How does a small protein grip a surface made largely of leucine, isoleucine and aromatic side chains? Such groups favor burial away from water, but they offer little directional bonding, so a partner must match their shape while satisfying the charges and exposed backbone among them. This is the problem posed by a site on prolyl endopeptidase from Heterodera glycines. All structures and binding effects described here are computed, not measured in a laboratory.

Target sequence: MFCLLRLAIFGASNGGLLTAVCSQQRPDLFGAVITQLGLLDMLRFNKLGIGSDWVSEYGDPDNATDFSYIYKYSPLQQLSVTPGKQWPATLLLSADHDDLVDVSHTLKYTAQLYHLLRTNAESWQRNPVVAKILVDQGHAFTGTPTEKKIKEKVDIYTFIARALGLKWTE

Starting nanobody (VHH) sequence: QVQLQESGGGLVQAGGSLRLSCAASAAGSSILLLGWYRQAPGKERAAAAAAFDDGRTAAADSVKGRFTISRDNAKNTVYLQMNSLKPEDTAVYYCAAILESDIFALYWGQGTQVTVSS

Structure prediction before any mutation:
């Protein structure tokens, strides 16, 4: 059983990078992690969306010196699971029309994490790991129709219930 | 910014019933989840039941069928009807809230003692 009270982290865009790195380094500290619109493939961020505008902030992954530095904190490339250590309850949110942080960050990270958990953790992993890609939405989810906002709340509520160890009644 | 006030705890004999209530107030945000945690002596605090603002409810397996959670959104109040109480239900029961504005901040009340005697 996990508890949201241990520590929970939420981050979007650059904060999504932070939440991914922290949850990988200390999965024991977090009961729940939400990575919204996260920068997760730092070796290719400069070629995705408007990522080239951030080279001055993060470095240039096409430069050999910067590459070796960036590789050490790129969530996609540093992803690993430890046998017997529960991966925290994780919700990955992205949008397919996000012009700022490309949806491929979340798609690639989710695929690699599912592969590692299915291959190495099937017998001991019980916390939910869920990815949600919002269709026809951009960064920050502005302009979302009311029906899609309701469906988003339903998915989040299901994640919260699972994270708390609760099951729907009736 | 969030205040939670529990009431309804007390001493009851095994097989009996209690109804807990929690009045909540939150300035500047709607309350996504109101629920109940409990902490038995020597154990970690654990979620028992939760009610979401859309009307759905959830409960731990250990209390399903015996505890019923209900929520009055107009009063920002959540109730826990506890039936068929057992000595192992003895705990401090805490009202808890999650705000829509920050779903990772969990707010607590001061707790109310429930004691079930054999």
């Amino acid at each position: 059983m996990f508890c949201l009270l241990r520590l929970a982290i939420f981050g979007a865009s650059n904060g999504g990078l932070l939440t991914a790195v922290c949850s990988q380094q200390r999965p024991d500290l977090f009961g729940a992690v939400i990575t919204q619109l996260g920068l997760l493939d730092m070796l290719r961020f400069n070629k995705l969306g408007i990522g080239s505008d951030w080279v001055s902030e993060y470095g240039d992954p096409d430069n050999a010196t910067d590459f070796s530095y960036i590789y050490k904190y790129s969530p996609l490339q540093q992803l690993s699971v430890t046998p017997g250590k529960q991966w925290p309850a994780t919700l990955l949110l992205s949008a397919d029309h996000d012009d700022l942080v490309d949806v491929s960050h979340t798609l690639k990270y989710t695929a690699q994490l599912y592969h590692l958990l299915r291959t190495n953790a099937e017998s001991w992993q019980r916390n939910p790991v869920v990815a949600k890609i919002l269709v026809d939405q951009g960064h920050a989810f502005t302009g979302t129709p009311t029906e899609k906002k309701i469906k988003e709340k339903v998915d989040i509520y299901t994640f919260i219930a699972r994270a708390l160890g609760l099951k729907w009644t009736e | 910014q969030v205040q939670l006030q529990e009431s309804g705890g007390g001493l009851v004999q095994a097989g009996g019933s209690l109804r807990l209530s929690c009045a909540a107030s939150a300035a500047g945000s709607s309350i996504l989840l109101l629920g109940w945690y409990r902490q038995a002596p020597g154990k970690e605090r654990a979620a028992a039941a939760a009610a979401f603002d859309d009307g759905r409810t959830a409960a731990a397996d250990s209390v399903k069928g015996r505890f019923t959670i209900s929520r009055d959104n107009a009063k920002n109040t959540v109730y826990l009807q506890m039936n068929s109480l057992k000595p192992e239900d003895t705990a401090v029961y805490y009202c808890a809230a999650i705000l829509e504005s920050d779903i990772f901040a969990l707010y607590w009340g001061q707790g109310t003692q429930v004691t079930v005697s054999s």

Residues are numbered sequentially along each chain, not by an antibody scheme. At the start, the nanobody's CDR2 loop lies against target Tyr157, Ile160, Leu166 and Trp168 and forms backbone hydrogen bonds with target Lys167 and Thr169. In CDR3, Phe104 covers the target strand from Ala8 to Phe10. Every replacement is in the nanobody, and each variant is compared with the reference, the best design so far.

## Variant 1: positions 54 and 58

With proline in place of Asp54 and isoleucine in place of Ala58, predicted binding comes out weaker than for the reference. In CDR2, Asp54 rests on target Tyr157, and Ala58 on target Leu166 and Trp168. The variant cannot be placed reliably. Proline may strain the loop, or isoleucine may crowd its neighbors.

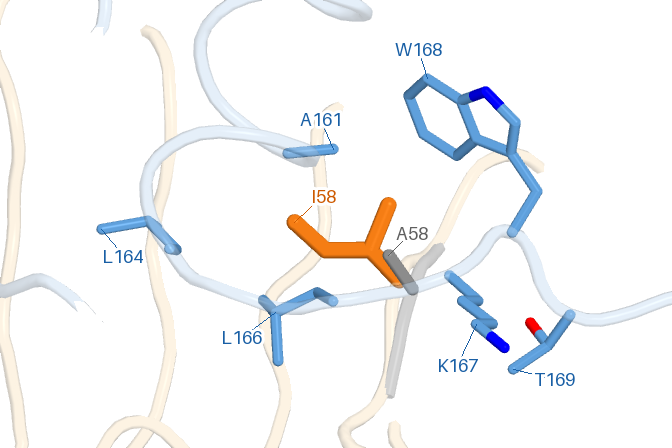
Isoleucine in place of Ala58 near target Leu166 and Trp168, with the variant laid onto the earlier pose (old side chain gray, new orange, target residues blue). In every panel, a dashed line is a polar contact in that particular model; only those that persist from model to model count as bonds in the text.

## Variant 2: position 58

Note: phenylalanine in place of Ala58 is expected to weaken the complex. No dependable pose emerges. An aromatic ring might seem a natural partner for target Leu166 and Trp168, but the space that holds alanine's methyl group is probably too small for it.

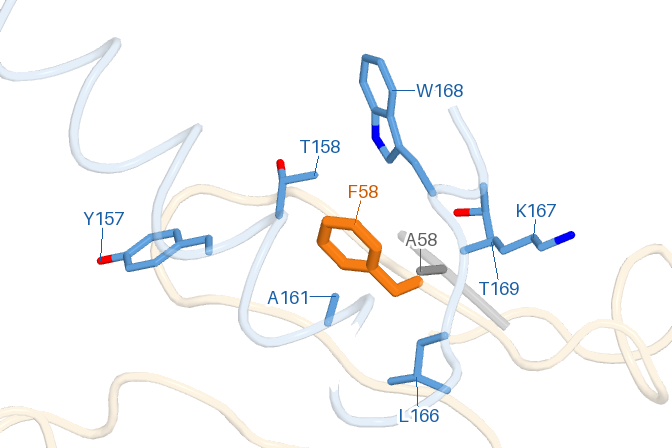
Phenylalanine in place of Ala58, with target Tyr157, Leu166 and Trp168.

## Variant 3: positions 99 and 102

According to the prediction, tyrosine in place of Leu99 and proline in place of Asp102 make the binder better at holding the target. Neither original CDR3 residue has a steady contact. Tyr99 makes none either, and Pro102 only grazes target Phe10. Nanobody Leu106 gains target Leu7, while Phe104 leaves target Ala8 and Ile34. These contacts explain little, though a stiffer, less charged loop may help. The pair enters the reference.

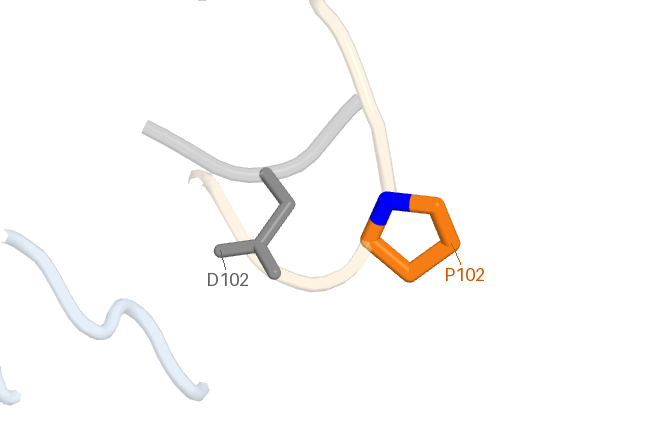
Proline in place of Asp102, with the old binder laid onto the new pose and no target residue close enough to draw.

## Variant 4: positions 52 and 102

For the variant with leucine in place of both Phe52 and Pro102, predicted binding strength shrinks sharply. The Phe52 ring in CDR2 spans target Tyr157, Ile160, Ala161 and Trp168, a patch that leucine would probably cover less well. The variant has no trustworthy pose, and losing the proline could also contribute.

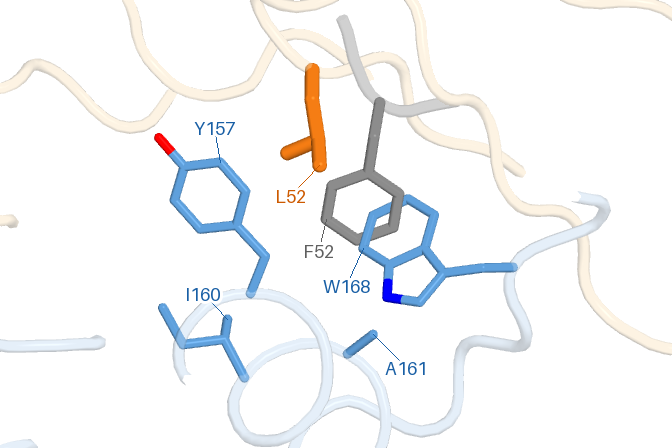
Leucine in place of Phe52, with target Tyr157, Ile160, Ala161 and Trp168.

## Variant 5: positions 50 and 59

With methionine in place of Ala50 and isoleucine in place of Ala59, predicted binding comes out about equal to the reference. In CDR2, Ala50 skims target Leu166, and methionine adds only a light touch on target Leu164. Ile59 keeps the backbone bond to target Lys167 and reaches target Thr169. Gains and losses elsewhere may cancel. Neither replacement is kept.

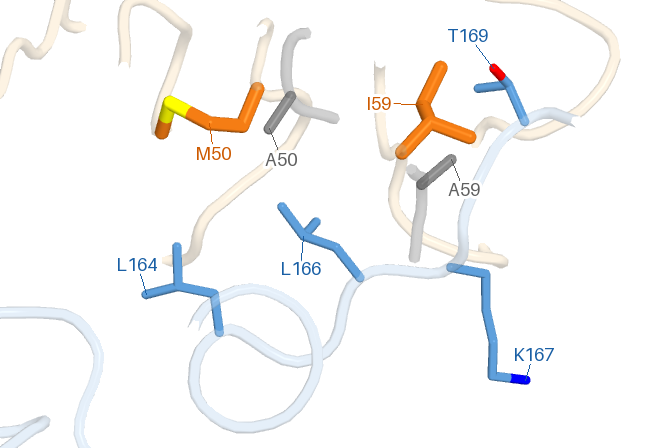
Isoleucine in place of Ala59 and methionine in place of Ala50, with target Leu164, Leu166, Lys167 and Thr169.

## Variant 6: positions 56 and 106

Note: valine in place of Arg56 and tyrosine in place of Leu106 are expected to weaken the complex greatly. Arg56 of CDR2 lies against target Trp168, and Leu106 of CDR3 against target Leu7. The new pose is uncertain. Valine may be too short to reach the tryptophan, or tyrosine too bulky beside the leucine.

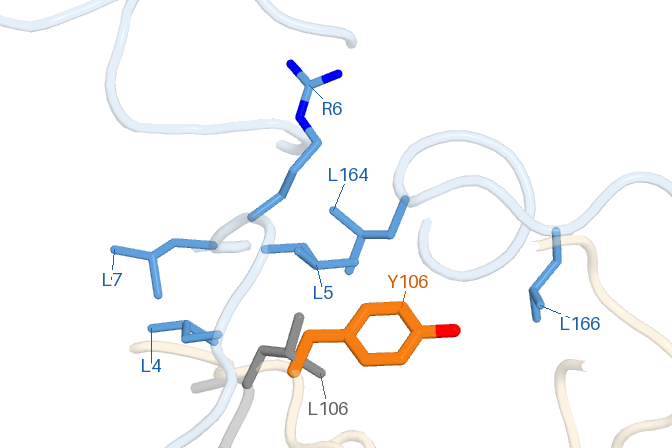
Tyrosine in place of Leu106, with target Leu4 through Leu7, Leu164 and Leu166.

## Variant 7: positions 100 and 107

According to the prediction, aspartate in place of Glu100 and proline in place of Tyr107 make the binder much better at holding the target. Neither old CDR3 residue has a steady contact in the reference. Asp100 brushes target Phe10, and Pro107 takes over from Leu106 against target Leu7. Nanobody Leu32, Arg56 and Ile98 gain target Phe10, Tyr157 and Ala8, respectively. The loop may seat better as a whole, though neither replacement can be credited alone. Both are carried forward.

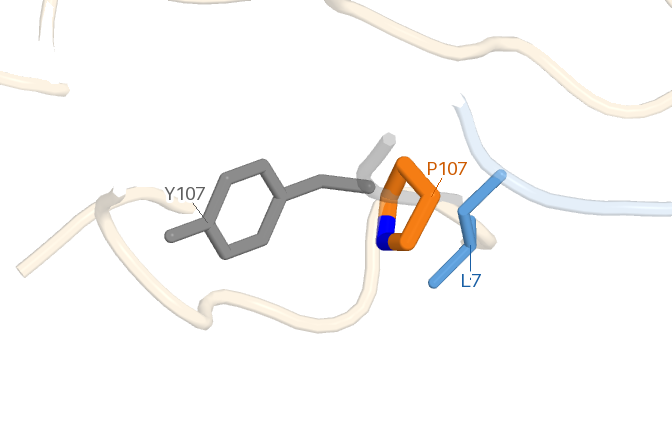
Proline in place of Tyr107 beside target Leu7, with the old binder laid onto the new pose.

## Variant 8: position 54

For the variant with tyrosine in place of Asp54, predicted binding strength falls steeply. Tyrosine keeps the contact with target Tyr157 and adds target Lys153. However, nanobody Phe52 loses target Ile160, and Arg56 loses target Val154 and Tyr157. The large ring seems to gain its own contact by displacing its CDR2 neighbors.

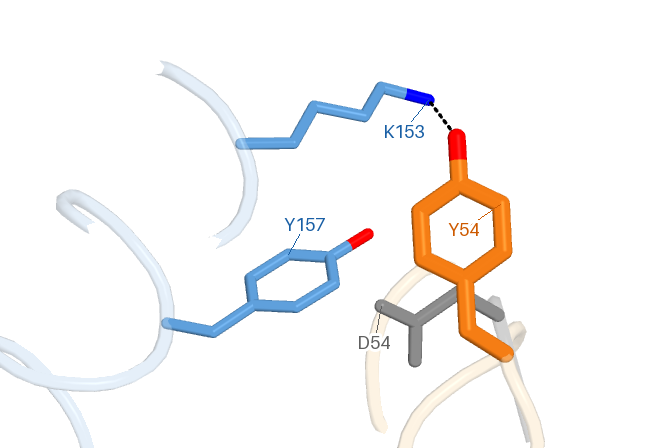
Tyrosine in place of Asp54, with target Lys153 and Tyr157.

## Variant 9: positions 33 and 58

With isoleucine in place of Leu33 and leucine in place of Ala58, predicted binding comes out far weaker than for the reference. Leu33 of CDR1 only skims target Ile160 and Leu164, whereas Ala58 nestles against target Leu166 and Trp168. No reliable pose results. Crowding at 58 would fit the earlier variants, but position 33 may share the blame.

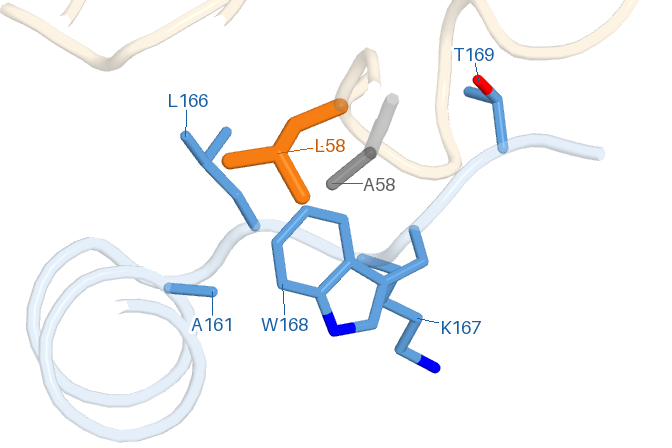
Leucine in place of Ala58, with target Ala161, Leu166 and Trp168.

## Variant 10: positions 53 and 58

Note: histidine in place of Asp53 and glutamate in place of Ala58 are expected to weaken the complex severely. Asp53 of CDR2 forms a salt bridge with target Lys153 and a hydrogen bond with target Tyr157. Histidine cannot supply that negative charge, while glutamate brings one into the nonpolar space at 58. Either could be costly, and the pose is too uncertain to tell.

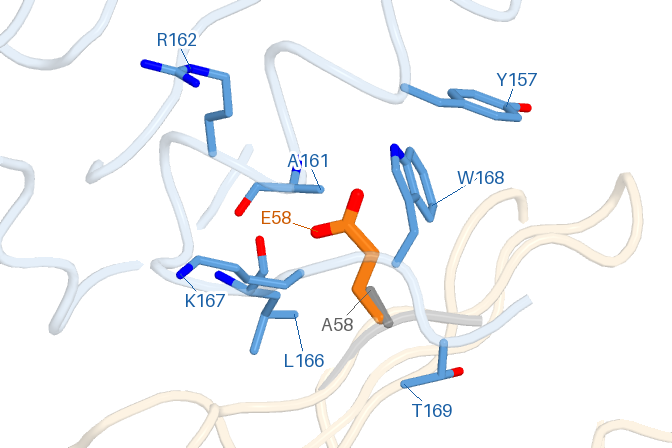
Glutamate in place of Ala58 near target Leu166 and Trp168, with the variant laid onto the earlier pose.

## Variant 11: position 98

According to the prediction, valine in place of Ile98 makes the binder better at holding the target. In CDR3, isoleucine contacts target Ala8, whereas valine, one carbon smaller, contacts both Leu7 and Ala8. Nanobody Ala96 also gains target Leu7 as Pro107 and Trp108 lose it, and framework Tyr37 gains target Leu5. The smaller side chain probably lets this target segment settle closer. Val98 joins the reference.

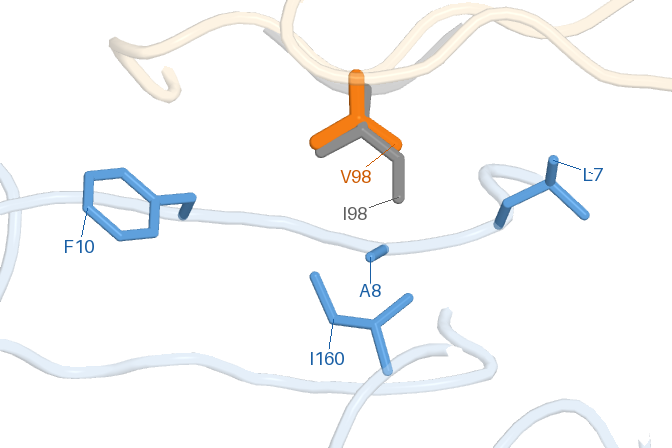
Valine in place of Ile98, with target Leu7, Ala8, Phe10 and Ile160.

## Variant 12: positions 98 and 102

For the variant with isoleucine in place of Val98 and aspartate in place of Pro102, predicted binding strength shrinks dramatically. In the current reference, Pro102 lies against target Ile9, Gly11, Gly15, Leu18 and Thr19 and makes a backbone hydrogen bond to target Arg6. Aspartate holds none of these, Ile98 hardly reaches target Ala8, and the pose shifts. Since isoleucine alone carries a more moderate penalty, a charge at this mostly nonpolar patch probably adds to the loss.

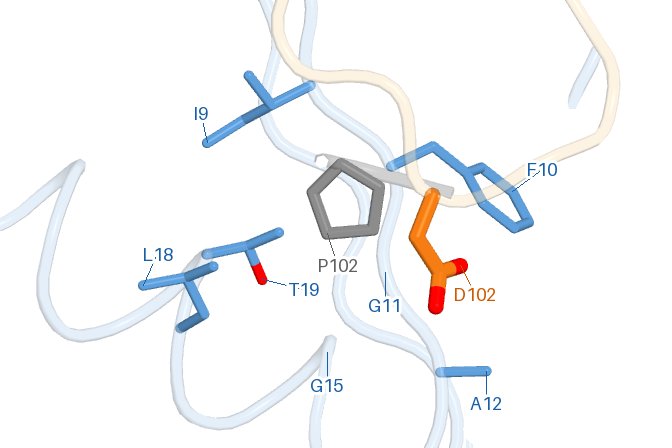
Aspartate in place of Pro102, with target Ile9, Gly11, Gly15, Leu18 and Thr19.

## Variant 13: positions 57 and 106

With phenylalanine in place of Thr57 and methionine in place of Leu106, predicted binding comes out about level with the reference. Position 57 of CDR2 loses its side-chain hydrogen bond to target Thr169 but keeps those made by its backbone, which appear to matter more. Position 106 gives up only a faint contact with target Leu4. The reference is unchanged.

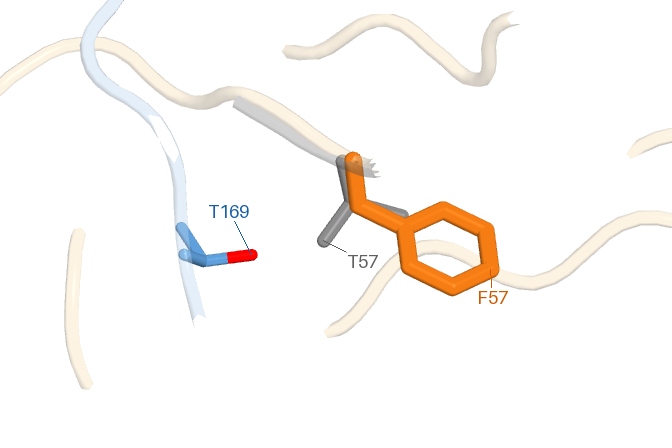
Phenylalanine in place of Thr57, beside target Thr169.

## Variant 14: position 58

Note: leucine in place of Ala58, now on its own, is expected to weaken the complex greatly. Leucine adds target Ala161 and Lys167 to the contacts with Leu166 and Trp168. Meanwhile, nanobody Asp53, Lys64 and Ala96 lose their packing against target Tyr157, Thr169 and Leu7, respectively. Extra contacts need not mean a better fit: this side chain probably acts as a wedge.

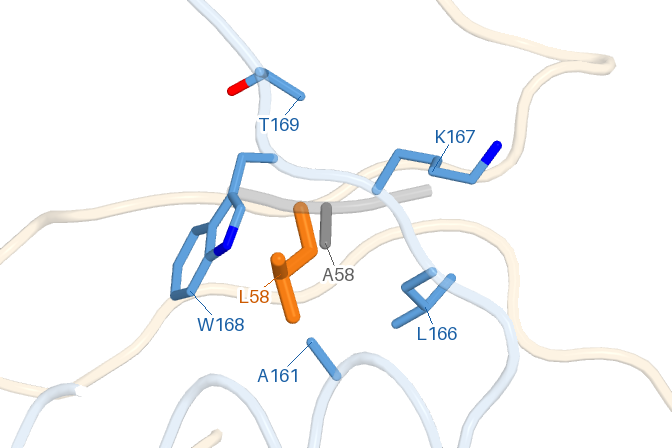
Leucine in place of Ala58, with target Ala161 and Leu166 through Thr169.

## Variant 15: positions 58 and 106

According to the prediction, proline in place of Ala58 and histidine in place of Leu106 make the binder worse at holding the target. Pro58 also reaches target Ala161 and Lys167, but neighboring Thr57 loses its backbone-to-backbone bond with target Thr169. His106 has no steady contact. The proline ring may distort the backbone pairing, although its effect is not isolated.

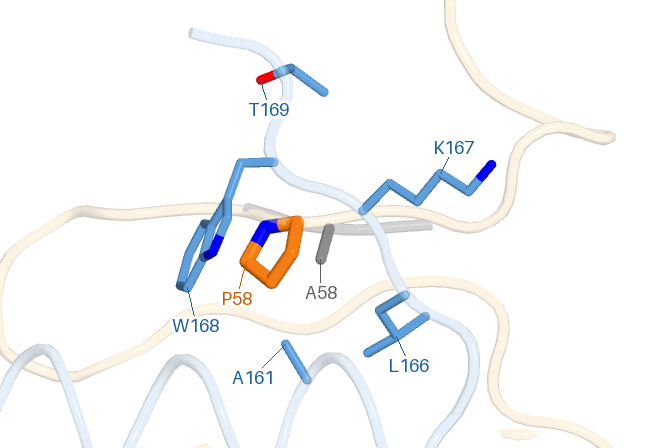
Proline in place of Ala58, with target Leu166, Trp168 and Thr169.

## Variant 16: positions 98 and 101

For the variant with phenylalanine in place of Val98 and tryptophan in place of Ser101, predicted binding strength drops a long way. Phe98 keeps target Ala8 but loses Leu7. Where Ser101 grazes target Phe10, tryptophan lies against target Ala12 and Gly15. A preference for small size at 98 would fit the isoleucine result, but either ring could disturb CDR3.

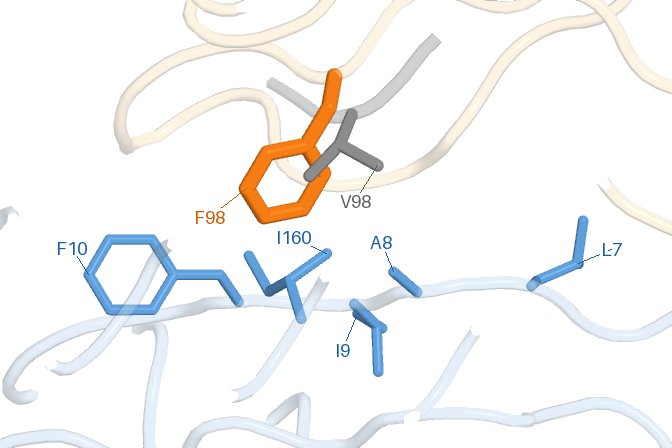
Phenylalanine in place of Val98, with target Leu7 through Phe10 and Ile160.

## Variant 17: positions 54 and 100

With asparagine in place of both Asp54 and Asp100, predicted binding comes out much the same as for the reference. Asn54 still rests on target Tyr157, and Asn100 still brushes target Phe10. Asparagine preserves aspartate's shape, which suggests that neither charge is essential. The replacements are not adopted.

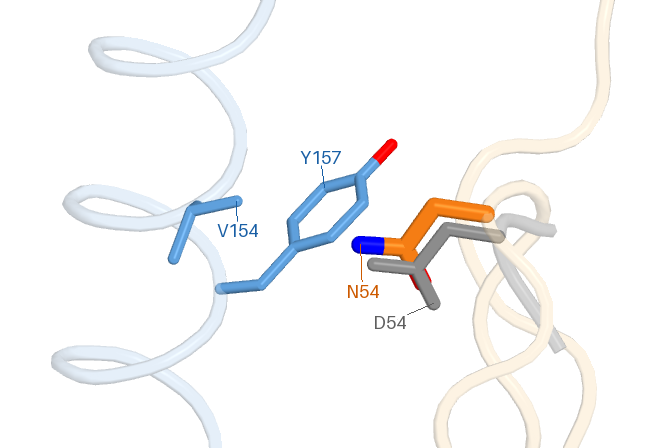
Asparagine in place of Asp54, with target Val154 and Tyr157.

## What the target asks of a binder

The best design is variant 11, predicted to bind far more strongly than the start, with a confidently modelled interface. Its five replacements all lie in CDR3: Val98, Tyr99, Asp100, Pro102 and Pro107.

Final sequence: QVQLQESGGGLVQAGGSLRLSCAASAAGSSILLLGWYRQAPGKERAAAAAAFDDGRTAAADSVKGRFTISRDNAKNTVYLQMNSLKPEDTAVYYCAAVYDSPIFALPWGQGTQVTVSS

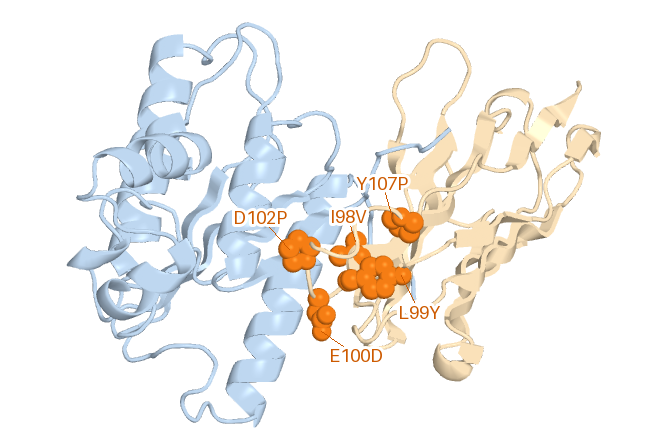
The whole final complex, with the target pale blue, the binder pale orange and the side chains that differ from the start as orange spheres.

In CDR2, the predictions favor the starting arrangement. Aromatic Phe52 covers target Tyr157, Ile160 and Trp168, Asp53 pairs with target Lys153, and Arg56 leans on target Trp168, though none of these three is tested alone. Position 54 suits a compact polar residue. Positions 57 and 59 bond through their backbones to target Thr169 and Lys167 and tolerate larger side chains. Between them, position 58 favors alanine, since every variant that replaces it is predicted to bind more weakly.

In CDR3, the predictions favor compact nonpolar residues: valine at 98 against target Leu7 and Ala8, and proline at 102 against the target's strand and adjoining helix. Asp100 and Pro107 are favored as a pair. Framework Tyr37 and Trp108 add aromatic packing around target Leu5, and Asp61 forms a salt bridge with target Lys167.

The predictions argue against bulk at 54, 58 and 98, a charge at 102, and changes that disturb the backbone pairing of CDR2.